Designing a minibinder for PaaC

How can a small protein cover a surface that mixes greasy side chains, exposed backbone and charged groups, without burying polar atoms that have no partner? That is the problem posed by this site on PaaC, a phenylacetate-CoA oxygenase subunit from Actinomycetota. Every structure here, and every gain or loss in binding, is computed rather than measured.

Target: MTSLDATMALPDLTTPRARLLLVLGDDELVSGHRASHWTGVAPSLEEDLAFSTIAQDEINHADVWYQVLLGEDHPDVRAGVDALGLGREPDAYLHAIVCERPPNDFAYTLARHWAYDRFDVVRLAALADSSDAAIAAVARKLLHEERYHLEHADHWFGRLADGGDDARQRLRDALARVLPEALGLFEPFDGEDTAVAEGLLPVSHADLRVRWSEIVAGMLGEAGMGDLLPAAEATTPDEASGGRRGHHSTDFTDDVWPEMTELYRAHPGARW

Starting binder, 66 residues in three helices: MKFPYLNQLMIDIPLFAENFGEHVELDPDDPDLYAKYDPEDISKKIRKKAREELEKIIEEKKKEKK

Predicted complex (target, then binder):
Amino acid sequence: MTSLDATMALPDLTTPRARLLLVLGDDELVSGHRASHWTGVAPSLEEDLAFSTIAQDEINHADVWYQVLLGEDHPDVRAGVDALGLGREPDAYLHAIVCERPPNDFAYTLARHWAYDRFDVVRLAALADSSDAAIAAVARKLLHEERYHLEHADHWFGRLADGGDDARQRLRDALARVLPEALGLFEPFDGEDTAVAEGLLPVSHADLRVRWSEIVAGMLGEAGMGDLLPAAEATTPDEASGGRRGHHSTDFTDDVWPEMTELYRAHPGARW
Amino acid sequence: MKFPYLNQLMIDIPLFAENFGEHVELDPDDPDLYAKYDPEDISKKIRKKAREELEKIIEEKKKEKK
């Protein structure tokens, strides 16, 4: 038994700043965990390395956002990060539901990764101007790292779009499943208006959707897939909505969350 | 020693699951084969094996510390 359990009290998670940081961390944590499902089973050694690296990077990004939430003066940052990432009940996570969906086939995972990485870059670029110096510094650092993830996603987007009839059709079908649910990335969290007014989040998620949609429309148009972009007035389908408010599907409650937290919950106070 | 999930399992899950994977090497010039590749059943099996093996390691370390 360590003194860490006595010092693992979390800060108030209901403030706009805390919720913003949970949104950032939880998106990365759940996306990273789903990417790790490719390790050991990817279609080539090169892709096994790529997915493993992406998964590690996204989970490390979550770690960093949770550290910012805890603050430099927290008495045991490692225990606090673990409590944030692994110790919460499912309804306390604020990631978008699209992040928790199963990997499905390679085309589906690629389409989701492509949509998410573009969103993440657009959001990080905005956060680089945050009024919170720690948030701005982290955003600038992560933006450099995300460039390589985006290049991997863009490379495969092109390979599948220009592949044989089957690959192209599977990419179309995957994008048709992913893009409507990706609208959930842009749903506001509770307190977002305050975060925007204070400059913590300089660009609202609604405005980030406009920026993201312009880039995605261009790429889809070049590939002859412009019909797949959701209409400007479209809203998130019900089954993919509400993640920013703690509402998740059985893909999280019955699959990701139990697996991700199993060892942490089974071994309280463990230090490795 | 690091916590198993946020620091250690994020590092260790790929390591342990990889130990139980059967590597496939699809033709790099055939994106049709990549696009339809779906290893979910295999992935679930190797992740289950990895979790079971990691649990044994954790329990053995607990016995050594007692």

Each step changes binder residues in the parent sequence, the best design so far, and is judged against that parent.

1. Binder Y5 rests on target Y264, H23 grazes L45, and I58 lies against L263, H267 and W272. True or false: Y5->F/H23->T/I58->V is predicted to favor binding. False; it is predicted to disfavor it. T23 gains hydrogen bonds to target G40 and D48, but F5 trades Y264 for W272, which the shorter V58 no longer reaches. The lost packing may outweigh the new bonds.

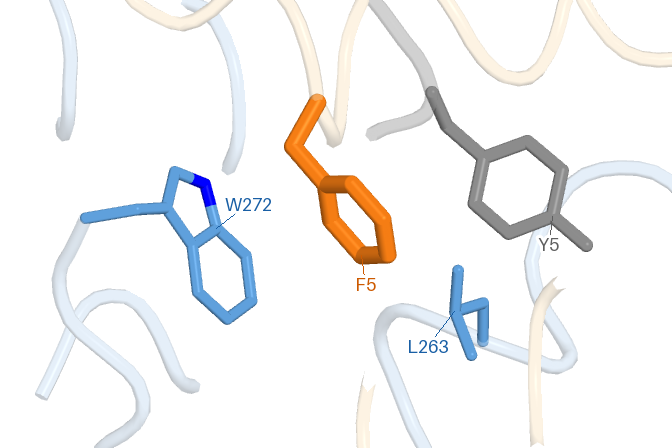
Y5->F near target L263 and W272, with the old binder overlaid on the new pose; close-ups show old side chains gray, new ones orange and target residues blue. Only one of the repeated predictions is pictured each time, with dashes for its possible hydrogen bonds; the description keeps to bonds found in a majority of the models.

2. Binder P14 touches target T39, D38 touches N104 and D105, and I46 covers G40 and V41. Would you expect P14->L/D38->V/I46->N to hold the target more firmly? No, less firmly, by prediction. L14 and N46 find no stable partner, and V38 keeps only target D105. Polar asparagine probably covers V41 less well than isoleucine.

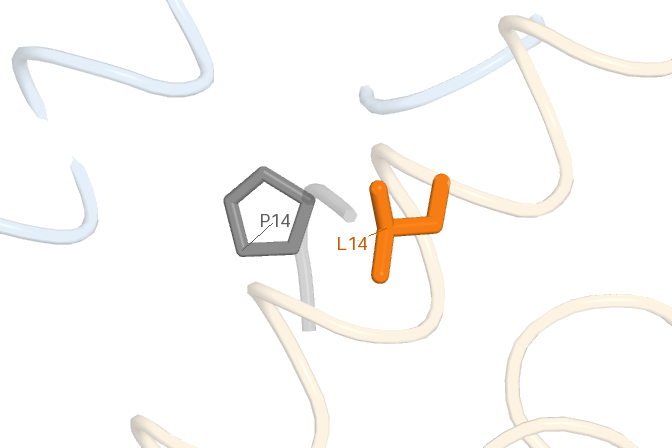
P14->L, with the old binder overlaid and no target residue near enough to draw.

3. Binder E22 brushes target G40, and Y34 sits against P43, F106 and W156. Binder Y37 lies along target W38, V41, A42 and P43, hydrogen-bonding to the backbones of V41 and F106. Is E22->N/Y34->V/Y37->L predicted to bind worse? Yes, far worse. N22 disengages, V34 keeps its partners, and L37 loses target V41 entirely. Smaller side chains plausibly underfill this aromatic-lined patch.

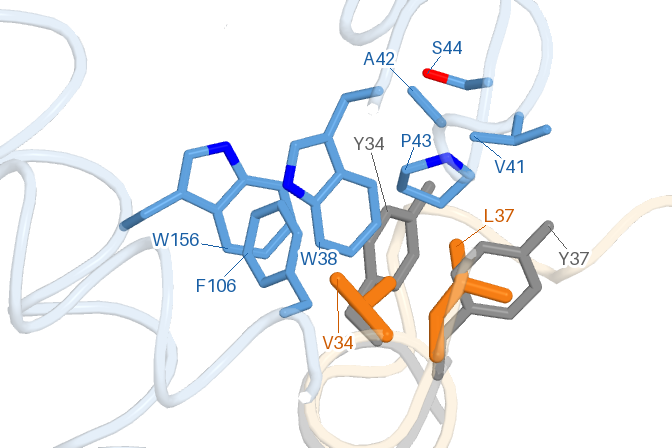
Y37->L and Y34->V among target W38, V41, P43, F106 and W156.

4. Binder L6 contacts target V81, D82 and L86, N7 skims D63, R78 and D82, and P31 meets G163. Tag the prediction for L6->F/N7->E/P31->V as better, worse or a tie. A tie, so the parent stays. F6 reaches target L29, I59 and Y66, among others, but leaves L86. V31 adds R159 and L160, while E7 only skims R78. The wider contact brings no evident benefit.

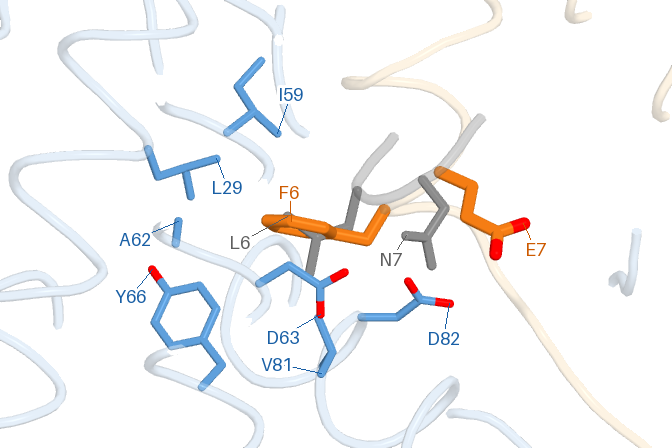
L6->F and N7->E near target L29, I59, D63, Y66 and V81.

5. Binder K36 leans on target R170, D38 on N104 and D105, and E55 hydrogen-bonds to H267. Is predicted binding better after K36->L/D38->E/E55->K, or not? Not; it is far worse. The model cannot place this binder reliably, so no contacts explain the drop. Reversing the charge at 55 is one suspect.

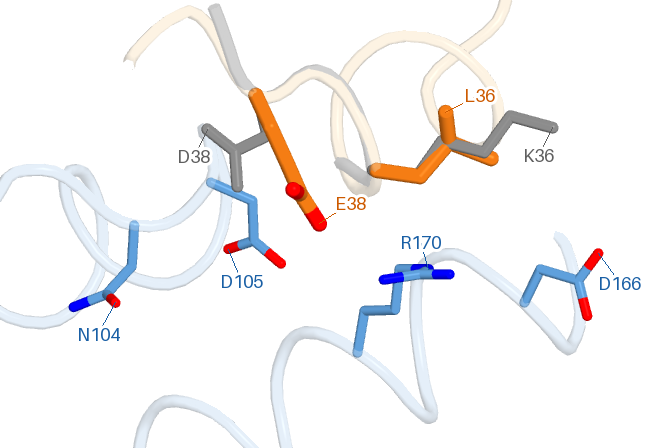
D38->E and K36->L beside target N104, D105, D166 and R170.

6. Binder M1 grazes target W272, and K62 hydrogen-bonds to H267. Binder A35 nestles against target A167 and R170, with a backbone hydrogen bond to A107. True or false: M1->I/A35->Q/K62->G should favor binding in the model. False; predicted binding falls sharply. The binder shifts, I1 still grazes W272, G62 lets go, and Q35 only brushes target N104 and D105. Glutamine may be too large for alanine's niche.

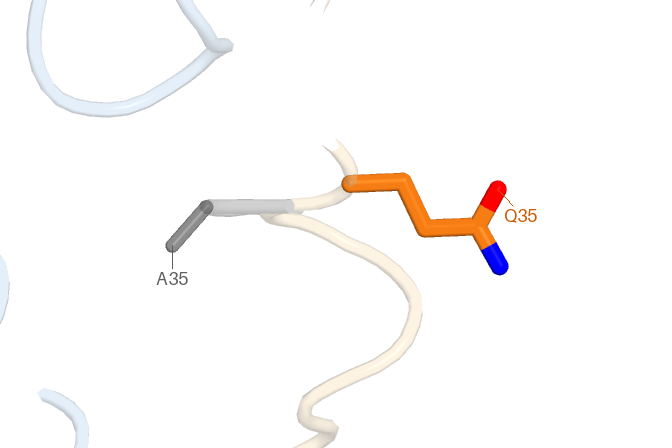
A35->Q, with the old binder overlaid and no target residue within drawing range.

7. Binder M1 and N7 make only glancing contacts, while Y37 lines the target loop around V41 and bonds to F106. Do you think M1->Y/N7->H/Y37->R gives a firmer predicted hold? No, a much weaker one. Y1 settles on target W272, H7 has no lasting partner, and the binder moves. R37 keeps the V41 hydrogen bond but loses A42 and F106, suggesting that a flexible, charged chain replaces the ring poorly.

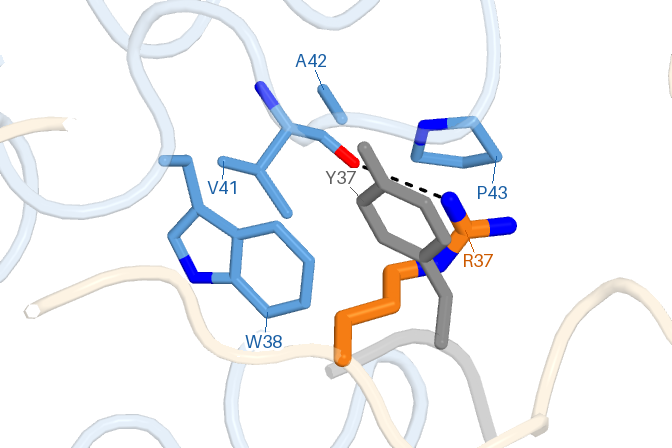
R37 from Y37->R beside target W38, V41, A42 and P43, with the old binder overlaid.

8. Binder L26 pairs backbones with target P43, D32 hydrogen-bonds to the G164 and A167 backbones near the like-charged D166, and S43 bonds to the H37 backbone. Is L26->I/D32->A/S43->Y worse in the prediction? Yes, it is worse. I26 keeps its pairing, and Y43 bonds to target R34 and D255, but the side-chain bonds from 32 and 43 to target backbone vanish. Those short links may matter more than relieving the repulsion.

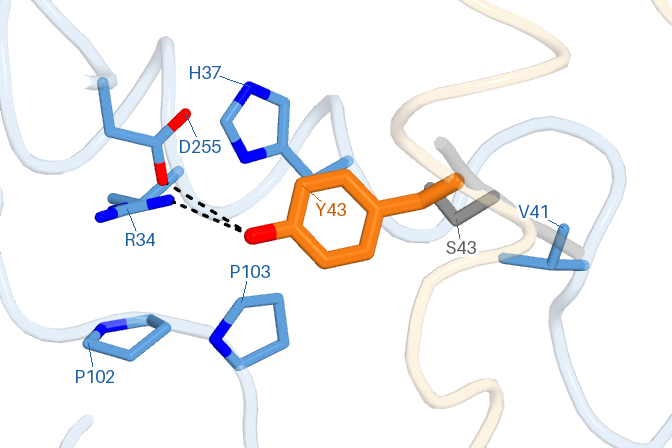
S43->Y among target R34, H37, V41, P103 and D255.

9. Binder K2 skims target R271, L9 rests on L263, and I58 touches L263, H267 and W272. Which tag fits the prediction for K2->A/L9->F/I58->R: better, worse or tie? Worse, by a wide margin. A2 meets target R271 and W272, and R58 keeps its neighbors and bonds to H267, but F9 leaves L263. The ring may fit badly, or arginine may dislike its nonpolar surroundings.

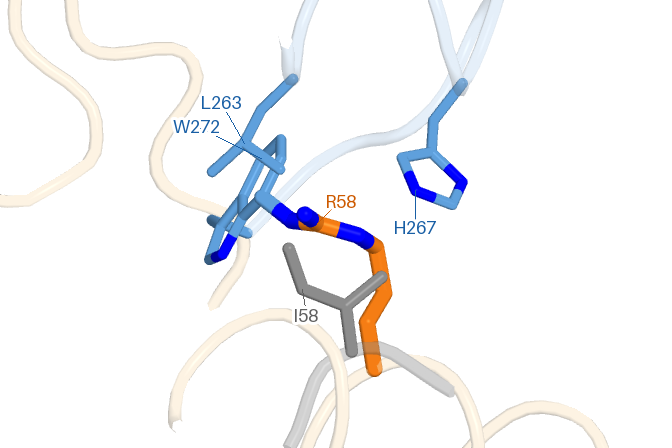
I58->R against target L263, H267 and W272.

10. Binder F3 lies on target A270 and R271, P4 has no regular partner, and K62 hydrogen-bonds to H267. Is computed binding better after F3->D/P4->S/K62->E, or not? Better, yes, and this becomes the parent sequence. The D3 backbone bonds to target R78, S4 to D63, and E62 to H267, while binder Q8 and D12 gain bonds to W272. A more polar N-terminus seems to suit this charged patch, though no change is tested alone.

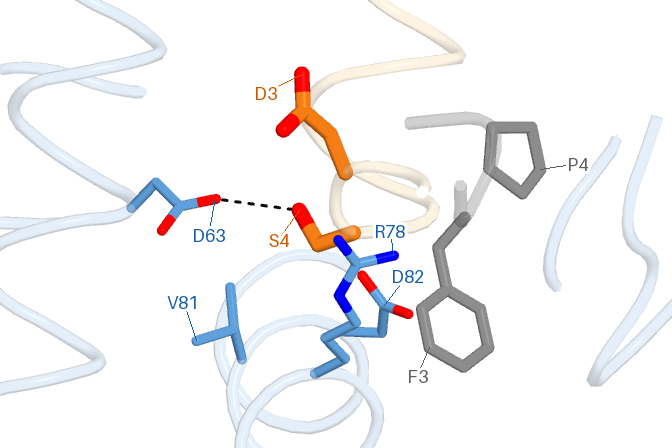
F3->D and P4->S near target D63, R78, V81 and D82, with the old binder overlaid.

11. Binder K2 now hydrogen-bonds to target R78 and W272, and G21 grazes G40. Binder Y5 lies among target D82, L263, Y264, A270 and W272, bonding to the L263 and H267 backbones. True or false: K2->P/Y5->F/G21->N is expected to favor binding. False; predicted binding weakens. N21 touches target G40, but P2 loses both bonds and F5 loses the hydroxyl's. Binder Q8 and D12 also lose their bonds to W272, which may add to the cost.

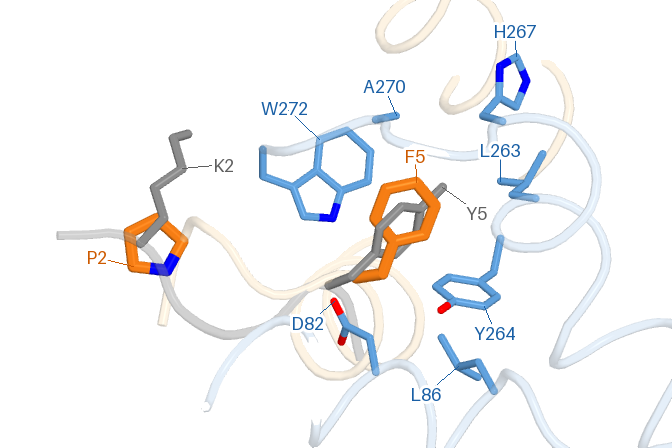
Y5->F and K2->P near target D82, L263, Y264 and W272.

12. Binder K2 and Y5 hold those same contacts, and M10 touches target I59. What is your view: does K2->P/Y5->F/M10->Y bind more firmly in the model? Yes, more firmly, and all three changes carry forward. P2 rests on target R78, F5 adds L86, and Y10 keeps I59 while touching and hydrogen-bonding to H33. Tyrosine offers both a ring and a polar tip. Comparison with step 11 points to Y10, although keeping G21 could also matter.

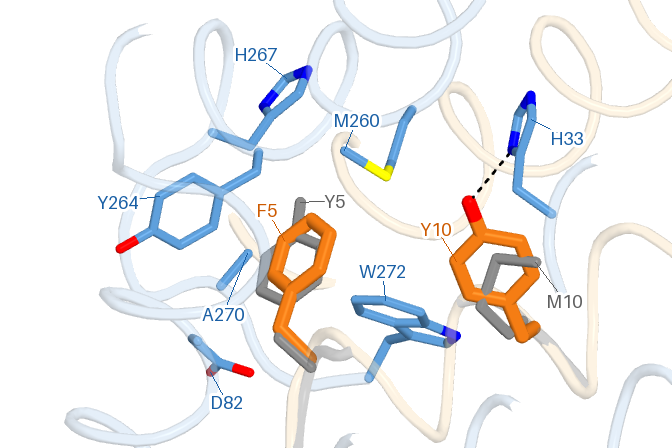
Y5->F and M10->Y near target H33, D82, M260, Y264 and W272.

13. Binder L6 fits against target L29, V81 and L86, Y10 engages H33 and I59, and K61 lies on W272. Is L6->F/Y10->L/K61->Q a worse binder by prediction? Yes, much worse. L10 loses target H33, and Q61 hardly reaches W272. F6 spreads out as in step 4, while binder F5 loses packing on D82 and L86. Since F6 was tolerated earlier, losing tyrosine is a plausible cause.

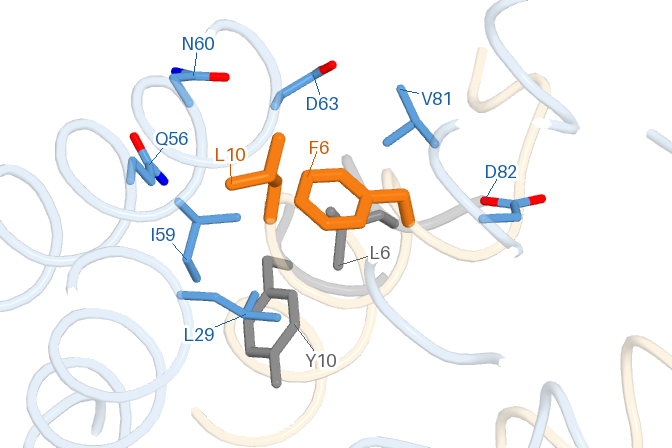
L6->F and Y10->L near target L29, Q56, I59, D63 and V81.

14. Binder I11 brushes target Q56, P14 touches T39, and K36 leans on R170. Tag I11->M/P14->T/K36->F as a predicted gain, loss or tie. A tie, leaving the parent in place. M11 still brushes target Q56, T14 hydrogen-bonds to it, and F36 adds D166, but binder R51 loses its salt bridge to E262. Gains and losses may cancel.

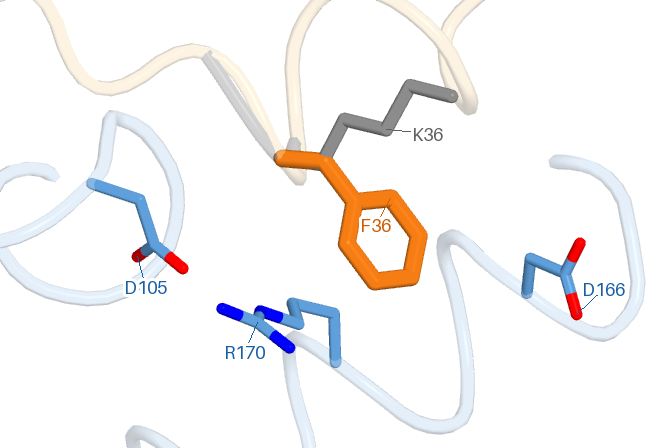
K36->F beside target D105, D166 and R170.

15. Binder L6 and Y10 sit as in step 13, and E55 touches target L263 and hydrogen-bonds to H267. Does predicted binding improve after L6->Y/Y10->L/E55->F, or not? It does not; it drops steeply. Y6 bonds to the target I59 and D63 backbones but leaves L86, L10 trades H33 for Q56, and F55 keeps only L263. Losing hydrogen bonds to both histidines probably hurts.

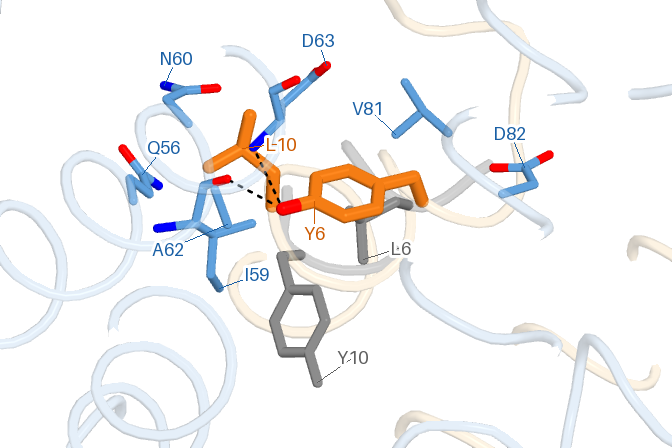
L6->Y and Y10->L near target Q56, I59, D63 and V81.

16. Binder L6 and L9 both touch target L86, and L54 covers L263 and W272. True or false: L6->F/L9->A/L54->F would favor modelled binding. False; it is predicted to disfavor binding strongly. F54 keeps its partners, but F6, A9 and binder F5 all lose target L86. Uncovering that leucine is a likely cost, even with Y10 retained.

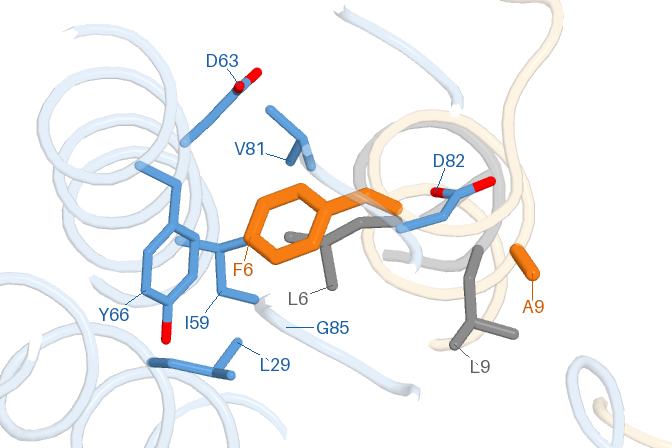
L6->F and L9->A near target L29, I59, Y66, V81 and G85.

17. Binder L6 occupies its nonpolar niche, R51 forms salt bridges with target E259 and E262, and I58 meets H267 and W272. Would you expect L6->F/R51->M/I58->V to grip more firmly? No, the predicted grip is far weaker. F6 keeps target L86 this time, and V58 adds L263, but M51 touches only L263. An uncharged methionine cannot form the salt bridges, which may explain the drop.

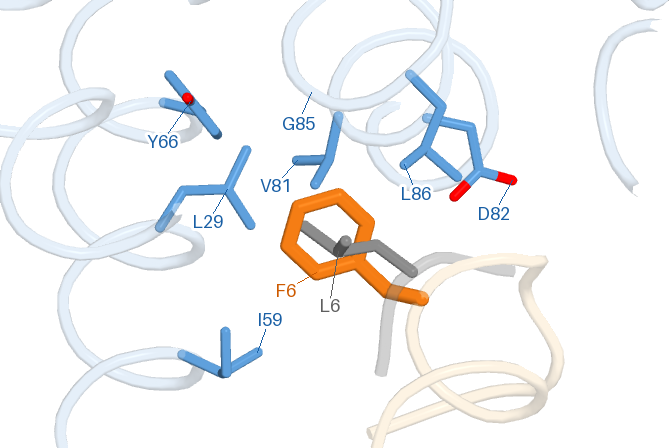
L6->F among target L29, I59, Y66, V81 and L86.

18. Binder F5 sits among target D82, L86, L263, Y264, A270 and W272, K36 meets R170, and Y37 lines the V41 loop. Is F5->Y/K36->E/Y37->E predicted to be worse? Yes, far worse. The binder shifts, Y5 loses target L86, A270 and W272, E36 only grazes D105, and E37 loses all steady contact. A carboxylate probably suits that largely nonpolar patch poorly.

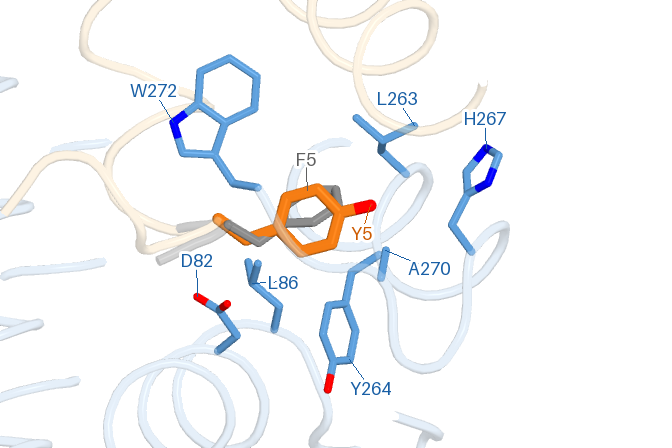
F5->Y near target D82, L86, L263, Y264 and W272.

The best design comes from step 12 and carries K2->P/F3->D/P4->S/Y5->F/M10->Y/K62->E. Its modelled interface is confident, and it is predicted to bind far better than the start.

Final binder: MPDSFLNQLYIDIPLFAENFGEHVELDPDDPDLYAKYDPEDISKKIRKKAREELEKIIEEKEKEKK

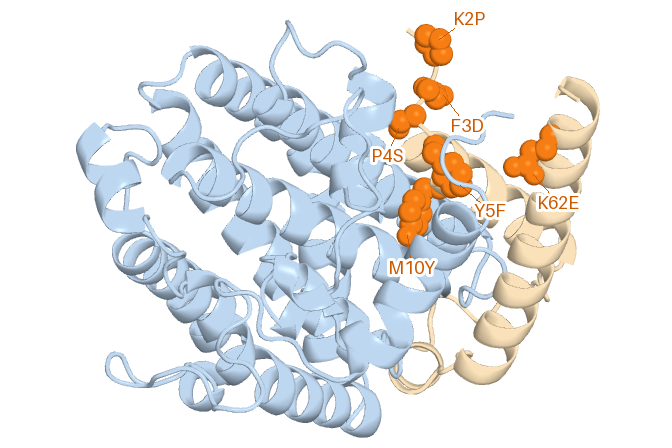
The final complex, with the target pale blue, the binder pale orange, and side chains that differ from the start as orange spheres.

What does this target want? Because changes came in groups, each preference is an inference. In the binder's first helix, the predictions favor an aromatic ring at 5, leucines at 6 and 9 around target L86, and tyrosine at 10 for target H33. Just before that helix, they favor small polar residues at 3 and 4, near target R78.

In the binder's middle, they favor tyrosines at 34 and 37 against target P43 and F106, a small alanine at 35, and short hydrogen-bonding side chains at 32 and 43. In its last helix, they favor arginine at 51 for target E259 and E262, glutamates at 55 and 62 for H267, and nonpolar residues at 54 and 58 for W272.

They argue against replacing binder Y37, since every variant doing so is predicted to be far worse, and against enlarging A35 or giving up the bonds to target histidines and glutamates. A ring at binder position 6 touches more of the target, yet no variant carrying one improves predicted binding.